# Shaping a minibinder for an Akkermansiaceae protein

The target is a mannosyl-glycoprotein endo-beta-N-acetylglucosamidase-like domain-containing protein from Akkermansiaceae, possibly just one domain of it: MRVTMTILTGLMMVLTAHSEIVTALRPAIREAAAKNGVDPVLMEAIIRYESANATSSAARRKNNLAGIMGSRGQRRYESKEACVEDLAQLLAKYRAKGRVTLVQISRAYCSSHQKWVSRVSSTMASIRNGKWGEYK

The starting design is an 84-residue minibinder: DDLLDEFDKYDLDDYDLDGLDADDFLKKLMEKAAKRAEIFQKASPKQKEKMRKKVADALKKWEKKDPFVATIYEMLEEILKPEP

Predicted starting complex, target first:
Amino acid sequence: MRVTMTILTGLMMVLTAHSEIVTALRPAIREAAAKNGVDPVLMEAIIRYESANATSSAARRKNNLAGIMGSRGQRRYESKEACVEDLAQLLAKYRAKGRVTLVQISRAYCSSHQKWVSRVSSTMASIRNGKWGEYK
Amino acid sequence: DDLLDEFDKYDLDDYDLDGLDADDFLKKLMEKAAKRAEIFQKASPKQKEKMRKKVADALKKWEKKDPFVATIYEMLEEILKPEP
Repeated sequence: MRVTMTILTGLMMVLTAHSEIVTALRPAIREAAAKNGVDPVLMEAIIRYESANATSSAARRKNNLAGIMGSRGQRRYESKEACVEDLAQLLAKYRAKGRVTLVQISRAYCSSHQKWVSRVSSTMASIRNGKWGEYK
Repeated sequence: DDLLDEFDKYDLDDYDLDGLDADDFLKKLMEKAAKRAEIFQKASPKQKEKMRKKVADALKKWEKKDPFVATIYEMLEEILKPEP
């Protein structure tokens, strides 16, 4: 029991620390969103879902928080902020093509669009409700 | 035998958990992984080896399919490794 509780505590600490990495990116998310005319809450929700709150292998090894594909799998970024900027630009390109609702975006973004819409929608609601602090 | 069946009850990729935000979904998968870790601690060395293989095979399957599932399998694989 004590060994199991220690391991579980360590996992929860890692997950909490990685969720805080996303929260710490909010200034970059807000700036990129404002520059490109996109919703920063949408951006954060996509980042949290696509990177599993920054715990995914792509987030850790490629700074890819958004599941953005390049010619050789998930694109590698020099920083997490560079990925945030690319996501804002991608969403702006979608908007220019008339893809503005979660359903419309999901069809360009993910083959399993119903699960994507559900998870991103729920995450946006939690951000707006202040789960990870007020979005400023 | 019975422990292997109990271990299989907490399959991380059997997740019909719509309506959860990313954090709650991750926590639910982690709860299943923690249950597998608890069962693993009771297992014989032979059963432990089978459990490690199940997790490694699942990680291989999911690492390019679903970031949540793959991430939790990665964490579980690390928990199941022998201590140095």

The site on the target includes a largely hydrophobic helix (Thr4 to Leu15), a mixed stretch from Arg48 to Arg60, and a polar, positively charged region from Lys115 to Trp132. The binder meets it with helices 2 and 4 and the loop leading into helix 2.

None of these binders has been made or tested, so every structure and outcome is computed. Each variant is built on the best design so far, called the template, and compared with it.

## 1. What does p.Tyr15Asn/p.Ala22Lys do?

Computed binding stays about the same, and the template is kept. Binder Tyr15, in the loop, only grazes target Lys115 and Arg119, and asparagine finds no steady partner. At the start of helix 2, Lys22 still hydrogen-bonds to target Thr123 but lacks alanine's packing on Arg48. The binder shifts, gaining contact with target Ile7 and Lys115 while losing hydrogen bonds to Ser118 and Ser122, a trade that may even out.

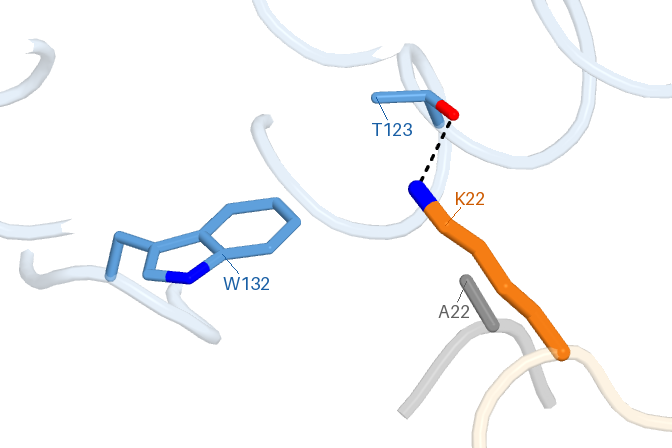
p.Ala22Lys near target Thr123 and Trp132, with the old binder laid onto the new pose, the old side chain gray, the new one orange and target residues blue. The close-ups each come from a single predicted structure, whose polar contacts are dashed; some don't hold up in repeat predictions, and the text doesn't count them.

## 2. How does p.Asp21Arg/p.Glu74Arg fare?

It is predicted to weaken binding sharply and is dropped. In the template, loop residue Asp21 rests against target Ser122, Thr123 and Ser126, hydrogen-bonds to Ser126 and forms a salt bridge with Lys131. Binder Glu74, in helix 4, pairs with target Arg60. The variant has no reliable bound position. Both replacements put a positive charge where a positive partner waits, so repulsion is a plausible cause.

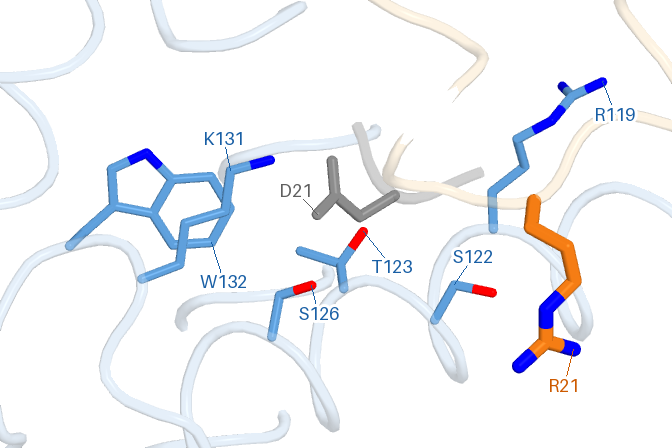
p.Asp21Arg, laid onto the template's pose, near target Ser122, Thr123, Ser126 and Lys131.

## 3. What comes of p.Leu17Phe/p.Thr71Ser?

The modelled interaction gets stronger, and this variant becomes the template. Binder position 17, in the loop, only brushes target Arg119 with either side chain. In helix 4, Thr71 simply packs against target Thr55, whereas Ser71 also hydrogen-bonds to it and to the backbone of Thr55 and Ser56. Binder Asp18 gains a hydrogen bond to target Ser118. Losing a methyl group may let the hydroxyl approach the target's loop, though neither replacement is tried alone.

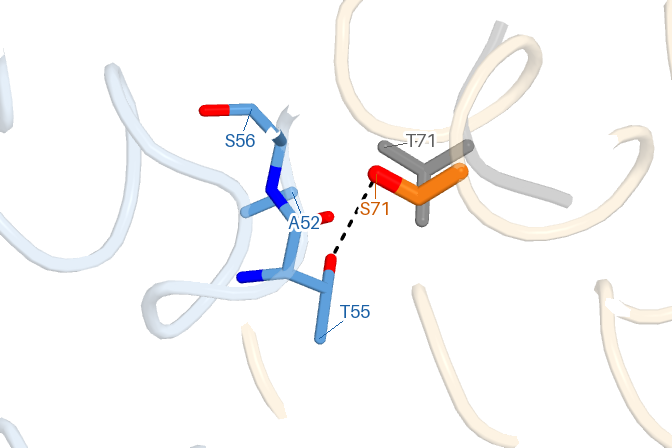
p.Thr71Ser beside target Ala52, Thr55 and Ser56.

## 4. What is the effect of p.Leu26Lys?

Computed binding goes down, so the template stands. Binder Leu26, in helix 2, lies against target Leu15 and Ala52. Lysine reaches Met12 and Leu15 instead, and the binder sits differently. These neighbours are nonpolar, so they probably offer a charged side chain little in return for the water it must shed.

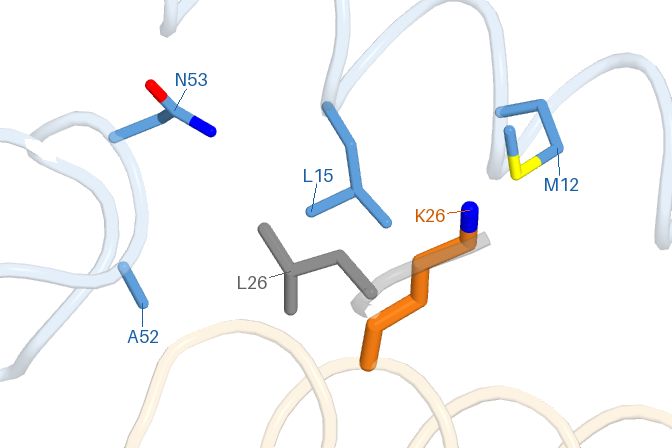
p.Leu26Lys among target Met12, Leu15, Ala52 and Asn53.

## 5. What happens with p.Phe68Pro?

This replacement is predicted to boost binding and is carried forward. Near the start of helix 4, binder Phe68 contacts target Tyr49 and Ala52, while proline keeps only Tyr49. Helix 2 picks up contacts: Ala22 with target Tyr49, Asp23 with Asn53, and Lys27 with Leu15. Binder Ser71 gives up part of its hold, and Asp18 loses its hydrogen bond. Proline suits a helix's first turn, and its compact ring may let helix 2 settle better.

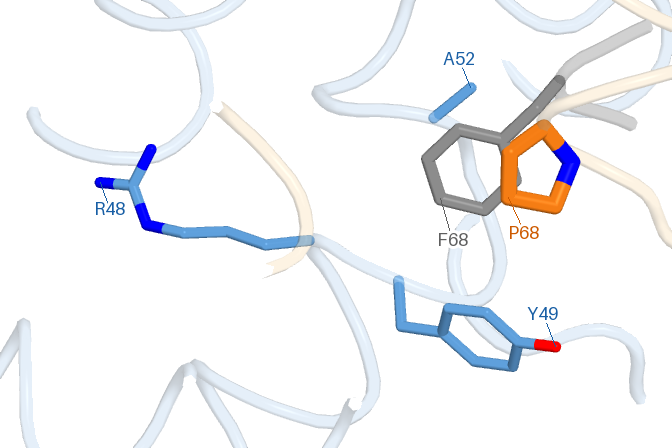
p.Phe68Pro beside target Arg48, Tyr49 and Ala52.

## 6. Does p.Tyr15Ile/p.Phe25Gln change the picture?

It is predicted to strengthen binding, making it the new template. Binder Ile15 has no lasting contact, where tyrosine had only faint ones. In helix 2, Gln25 packs on target Arg119 as phenylalanine did and adds a hydrogen bond. An amide oxygen is a natural partner for arginine, which may explain the gain, although the replacements are not separated. Meanwhile binder Met75 leaves target Leu11, and Lys27 nears the like-charged target Lys131.

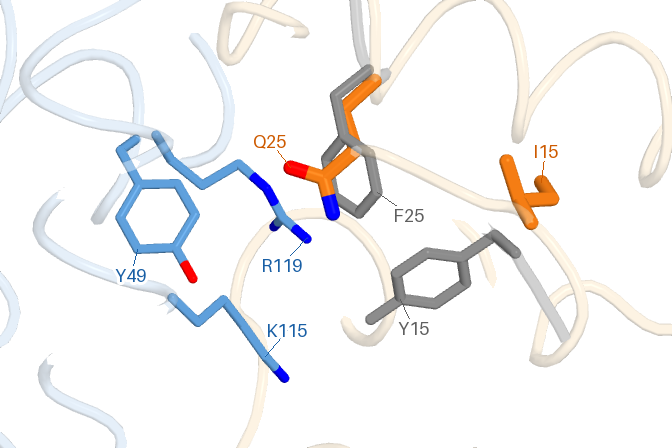
p.Phe25Gln and p.Tyr15Ile with target Tyr49, Lys115 and Arg119.

## 7. Where does p.Ala34Ile/p.Ile79Met lead?

Predicted binding is essentially unchanged, and neither replacement is kept. In helix 2, Ala34 touches target Ile7 and Leu8, while isoleucine touches Leu8 and Leu11. In helix 4, Met79 packs on target Leu11, which Ile79 hardly reaches. However, binder Leu26 and Lys27 lose target Leu15, and Lys27 also loses Met12. The new side chains seem to redistribute the packing along this helix without improving it.

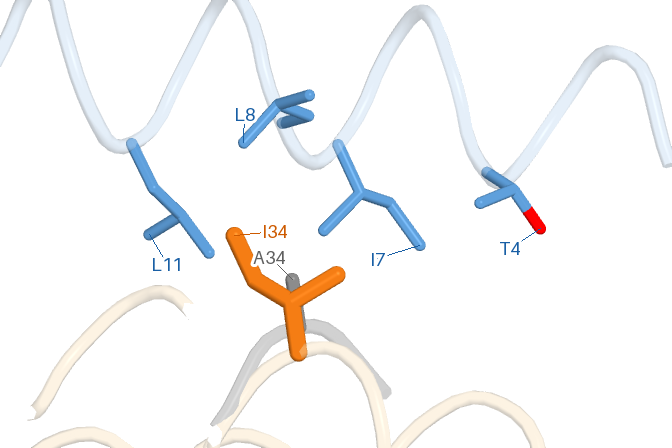
p.Ala34Ile facing target Thr4, Ile7, Leu8 and Leu11.

## 8. How does p.Asp21Ser/p.Glu38Gly/p.Glu74Lys compare?

The modelled interaction gets much weaker, and the variant is set aside. No dependable bound arrangement emerges. Serine at loop position 21 cannot supply aspartate's salt bridge to target Lys131. Glycine in helix 2 lacks the side chain with which Glu38 meets target Thr4. In helix 4, lysine replaces a glutamate that engages target Ser57 and Arg60. Any of these could contribute.

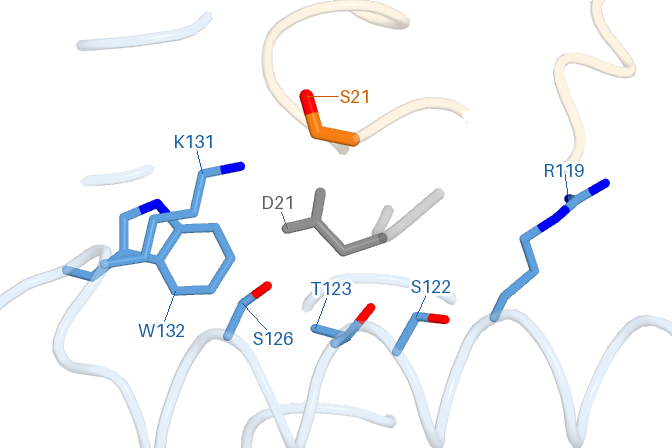
p.Asp21Ser, laid onto the template's pose, near target Ser122, Ser126 and Lys131.

## 9. What does p.Phe17Tyr/p.Asp21Leu/p.Pro67Asn bring?

Computed binding falls steeply, leaving the template in place. The model cannot position this variant with confidence. In the template, loop residue Phe17 skims target Arg119, and Pro67, in helix 4, rests on target Tyr49 and Glu50. Leucine at 21 resembles aspartate in shape but cannot hydrogen-bond to target Ser126 or pair with Lys131. That loss is a likely cause, though removing the rigid proline may matter too.

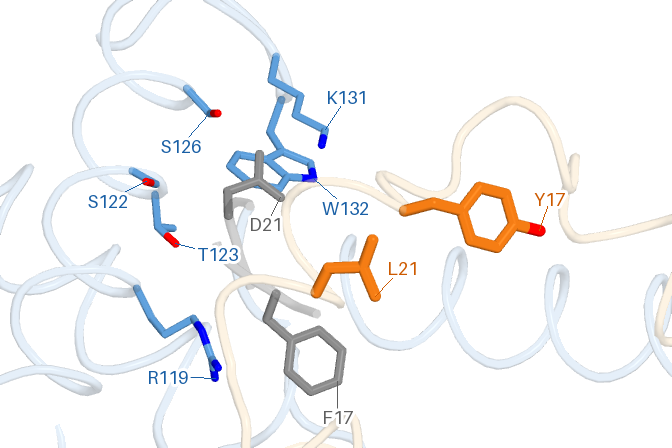
p.Asp21Leu and p.Phe17Tyr, laid onto the template's pose, near target Arg119, Ser126 and Lys131.

## 10. What follows from p.Asp21Tyr/p.Gln41Ile?

The pair is predicted to diminish binding greatly and is discarded. The binder's placement is again uncertain. Gln41, in helix 2, has only glancing contact with target Val3 and Ile7 in the template, so suspicion falls mainly on loop position 21. Tyrosine can hydrogen-bond, but it is bulky and offers no negative charge to target Lys131.

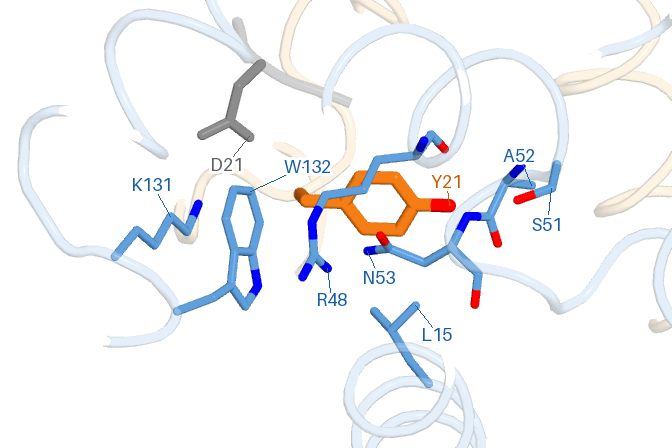
p.Asp21Tyr, laid onto the template's pose, with target Arg48, Asn53, Lys131 and Trp132.

## 11. What does p.Glu31Lys/p.Pro68Phe do?

Computed binding goes down a long way, so the template is retained. In helix 2, Lys31 scarcely meets target Leu8, on which glutamate packed. In helix 4, Phe68 regains target Ala52, but the contacts that came with proline disappear: binder Ala22 with Tyr49, Asp23 with Asn53, and Lys27 with Leu15. New contacts with target Arg48, Thr55 and Lys131 apparently do not compensate. This mirrors variant 5, although Lys31 may share in the decline.

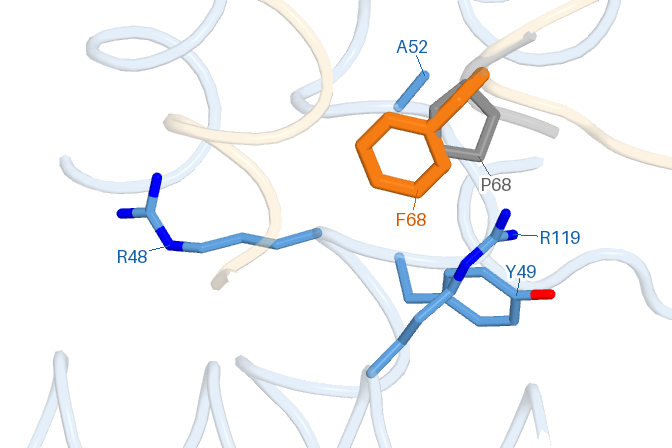
p.Pro68Phe beside target Arg48, Tyr49, Ala52 and Arg119.

## 12. How does p.Asp21Gly/p.Leu26Ala turn out?

This variant is predicted to weaken binding severely and goes no further. It yields no trustworthy bound structure. Glycine strips the loop of aspartate's polar links to target Ser126 and Lys131. Alanine in helix 2 is probably too short to fill leucine's place against target Leu15, Ala52 and Asn53. The two effects cannot be told apart.

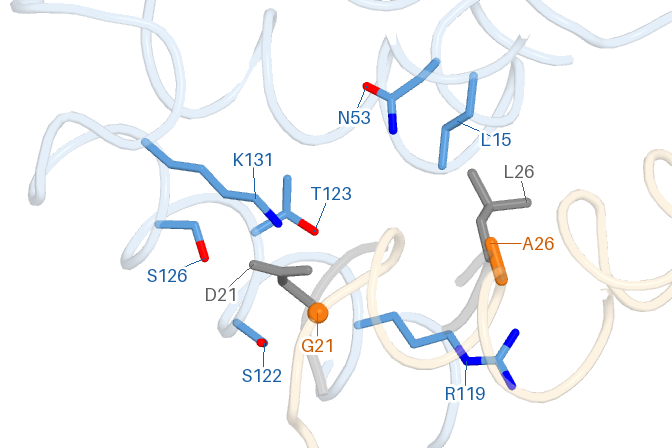
p.Asp21Gly and p.Leu26Ala with target Leu15, Asn53, Ser126 and Lys131.

## 13. What comes of p.Ala22Val/p.Asp23Glu/p.Leu26Met?

Computed binding goes up, and all three helix 2 replacements enter the template. Binder Val22 keeps the backbone hydrogen bond to target Thr123 and the contact with Tyr49, and adds Arg48. Glu23 preserves the salt bridge to target Lys131 while exchanging a hydrogen bond to Asn53 for one to Trp132. Met26 stays on target Leu15 and Ala52 and reaches Thr55 in place of Asn53. Binder Met75 also returns to target Leu11.

Each replacement keeps its chemical character while extending its reach, which may improve the fit. The credit belongs to the set.

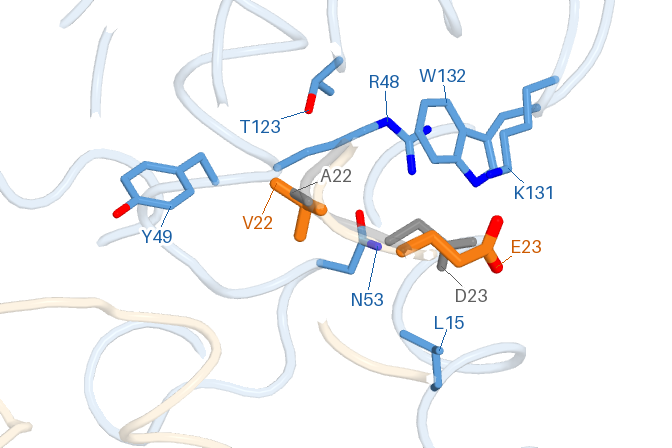
p.Asp23Glu and p.Ala22Val with target Arg48, Tyr49, Thr123, Lys131 and Trp132.

## 14. What is the effect of p.Leu20Gln/p.Lys65Met?

The modelled interaction becomes far weaker, and the template holds. Both binder positions lie in loops at the fringe of the interface. Position 20 grazes target Arg119 and Ser122 before and after, while Met65 adds faint contacts with target Ser112 and Lys115 to the one with Tyr49. The losses appear elsewhere: binder Asp21 leaves target Ser122, and Val22 lets go of Arg48 and Thr123. Leu20 may help hold its neighbours in place, but its own contacts do not explain the drop.

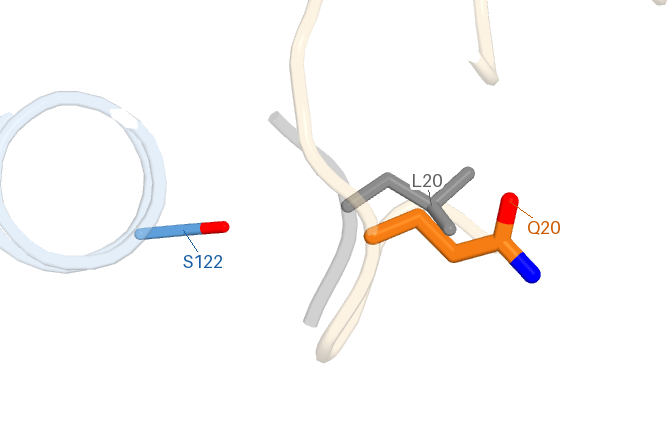
p.Leu20Gln near target Ser122.

## 15. How does p.Met26Phe/p.Met30Val/p.Asp66Glu fare?

It is predicted to diminish binding and is not adopted. In helix 2, Phe26 keeps target Leu15 and Ala52 but swaps Thr55 for Asn53, while Val30 keeps Leu11 and Met12 but trades Leu15 for Leu8. In the loop before helix 4, Glu66 meets target Tyr49 and pairs with Arg119, where aspartate paired with Lys115. Among other shifts, binder Glu23 loses its salt bridge to target Lys131. The flexible methionines may fit this surface better than a rigid ring and a short branch.

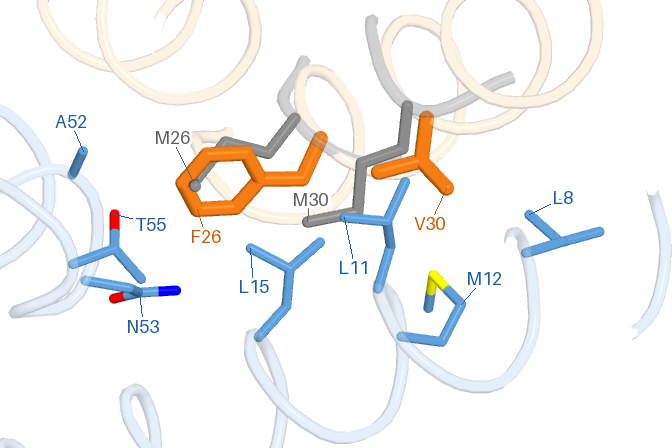
p.Met26Phe and p.Met30Val facing target Leu11, Met12, Leu15 and Ala52.

## 16. What happens with p.Asp18Pro/p.Leu20Ile/p.Pro67Leu?

Computed binding drops heavily, and the template is unchanged. No convincing placement is found. In the template, loop residues Asp18 and Leu20 only skim the target around Arg119, while Pro67 in helix 4 packs on target Tyr49 and Glu50. Adding a proline and a beta-branched residue could distort the loop, and removing Pro67 could loosen the helix's start, but the cause is unresolved.

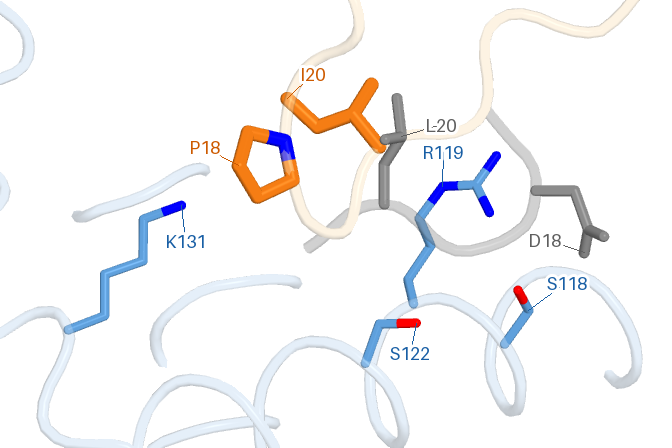
p.Asp18Pro and p.Leu20Ile, laid onto the template's pose, near target Ser118, Arg119, Ser122 and Lys131.

## What does this target want from a binder?

The best design is variant 13, which includes the replacements from variants 3, 5 and 6. It has a confidently modelled interface and is predicted to bind far more strongly than the starting design.

Its sequence is: DDLLDEFDKYDLDDIDFDGLDVEDQMKKLMEKAAKRAEIFQKASPKQKEKMRKKVADALKKWEKKDPPVASIYEMLEEILKPEP

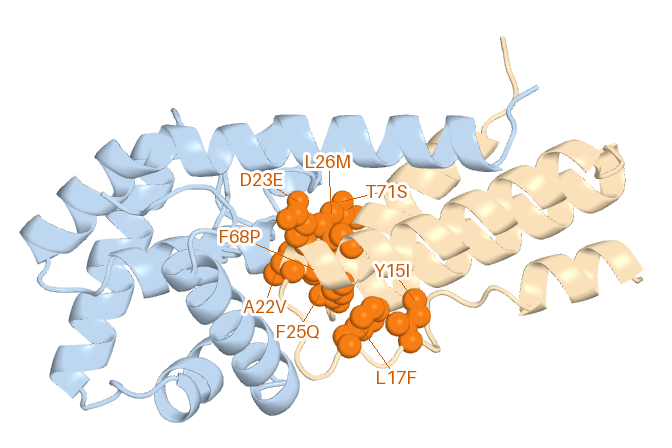
The whole final complex, with the target pale blue, the binder pale orange and side chains that differ from the start as orange spheres.

The predictions favor acidic binder residues opposite the target's positive charges: Asp21, Glu23 and Asp24 around Lys131, Asp66 at Lys115, and Glu74 at Arg60. Every variant that replaces Asp21 loses a credible bound position, although each carries other replacements too. Neutral polar groups appear to suit binder positions 25 and 71, where glutamine and serine hydrogen-bond to target Arg119 and Thr55.

Along the target's hydrophobic helix, the models favor flexible nonpolar side chains, namely binder Met26, Met30 and Met75, with alanine sufficient at 34. Target Tyr49 is served by compact ones: binder Val22, Pro67 and Pro68.

The predictions argue most directly against lysine at binder position 26 and phenylalanine at 68. Less directly, they discourage removing the acids at 21 and 74, replacing Pro67, or altering Leu20, however little it touches the target.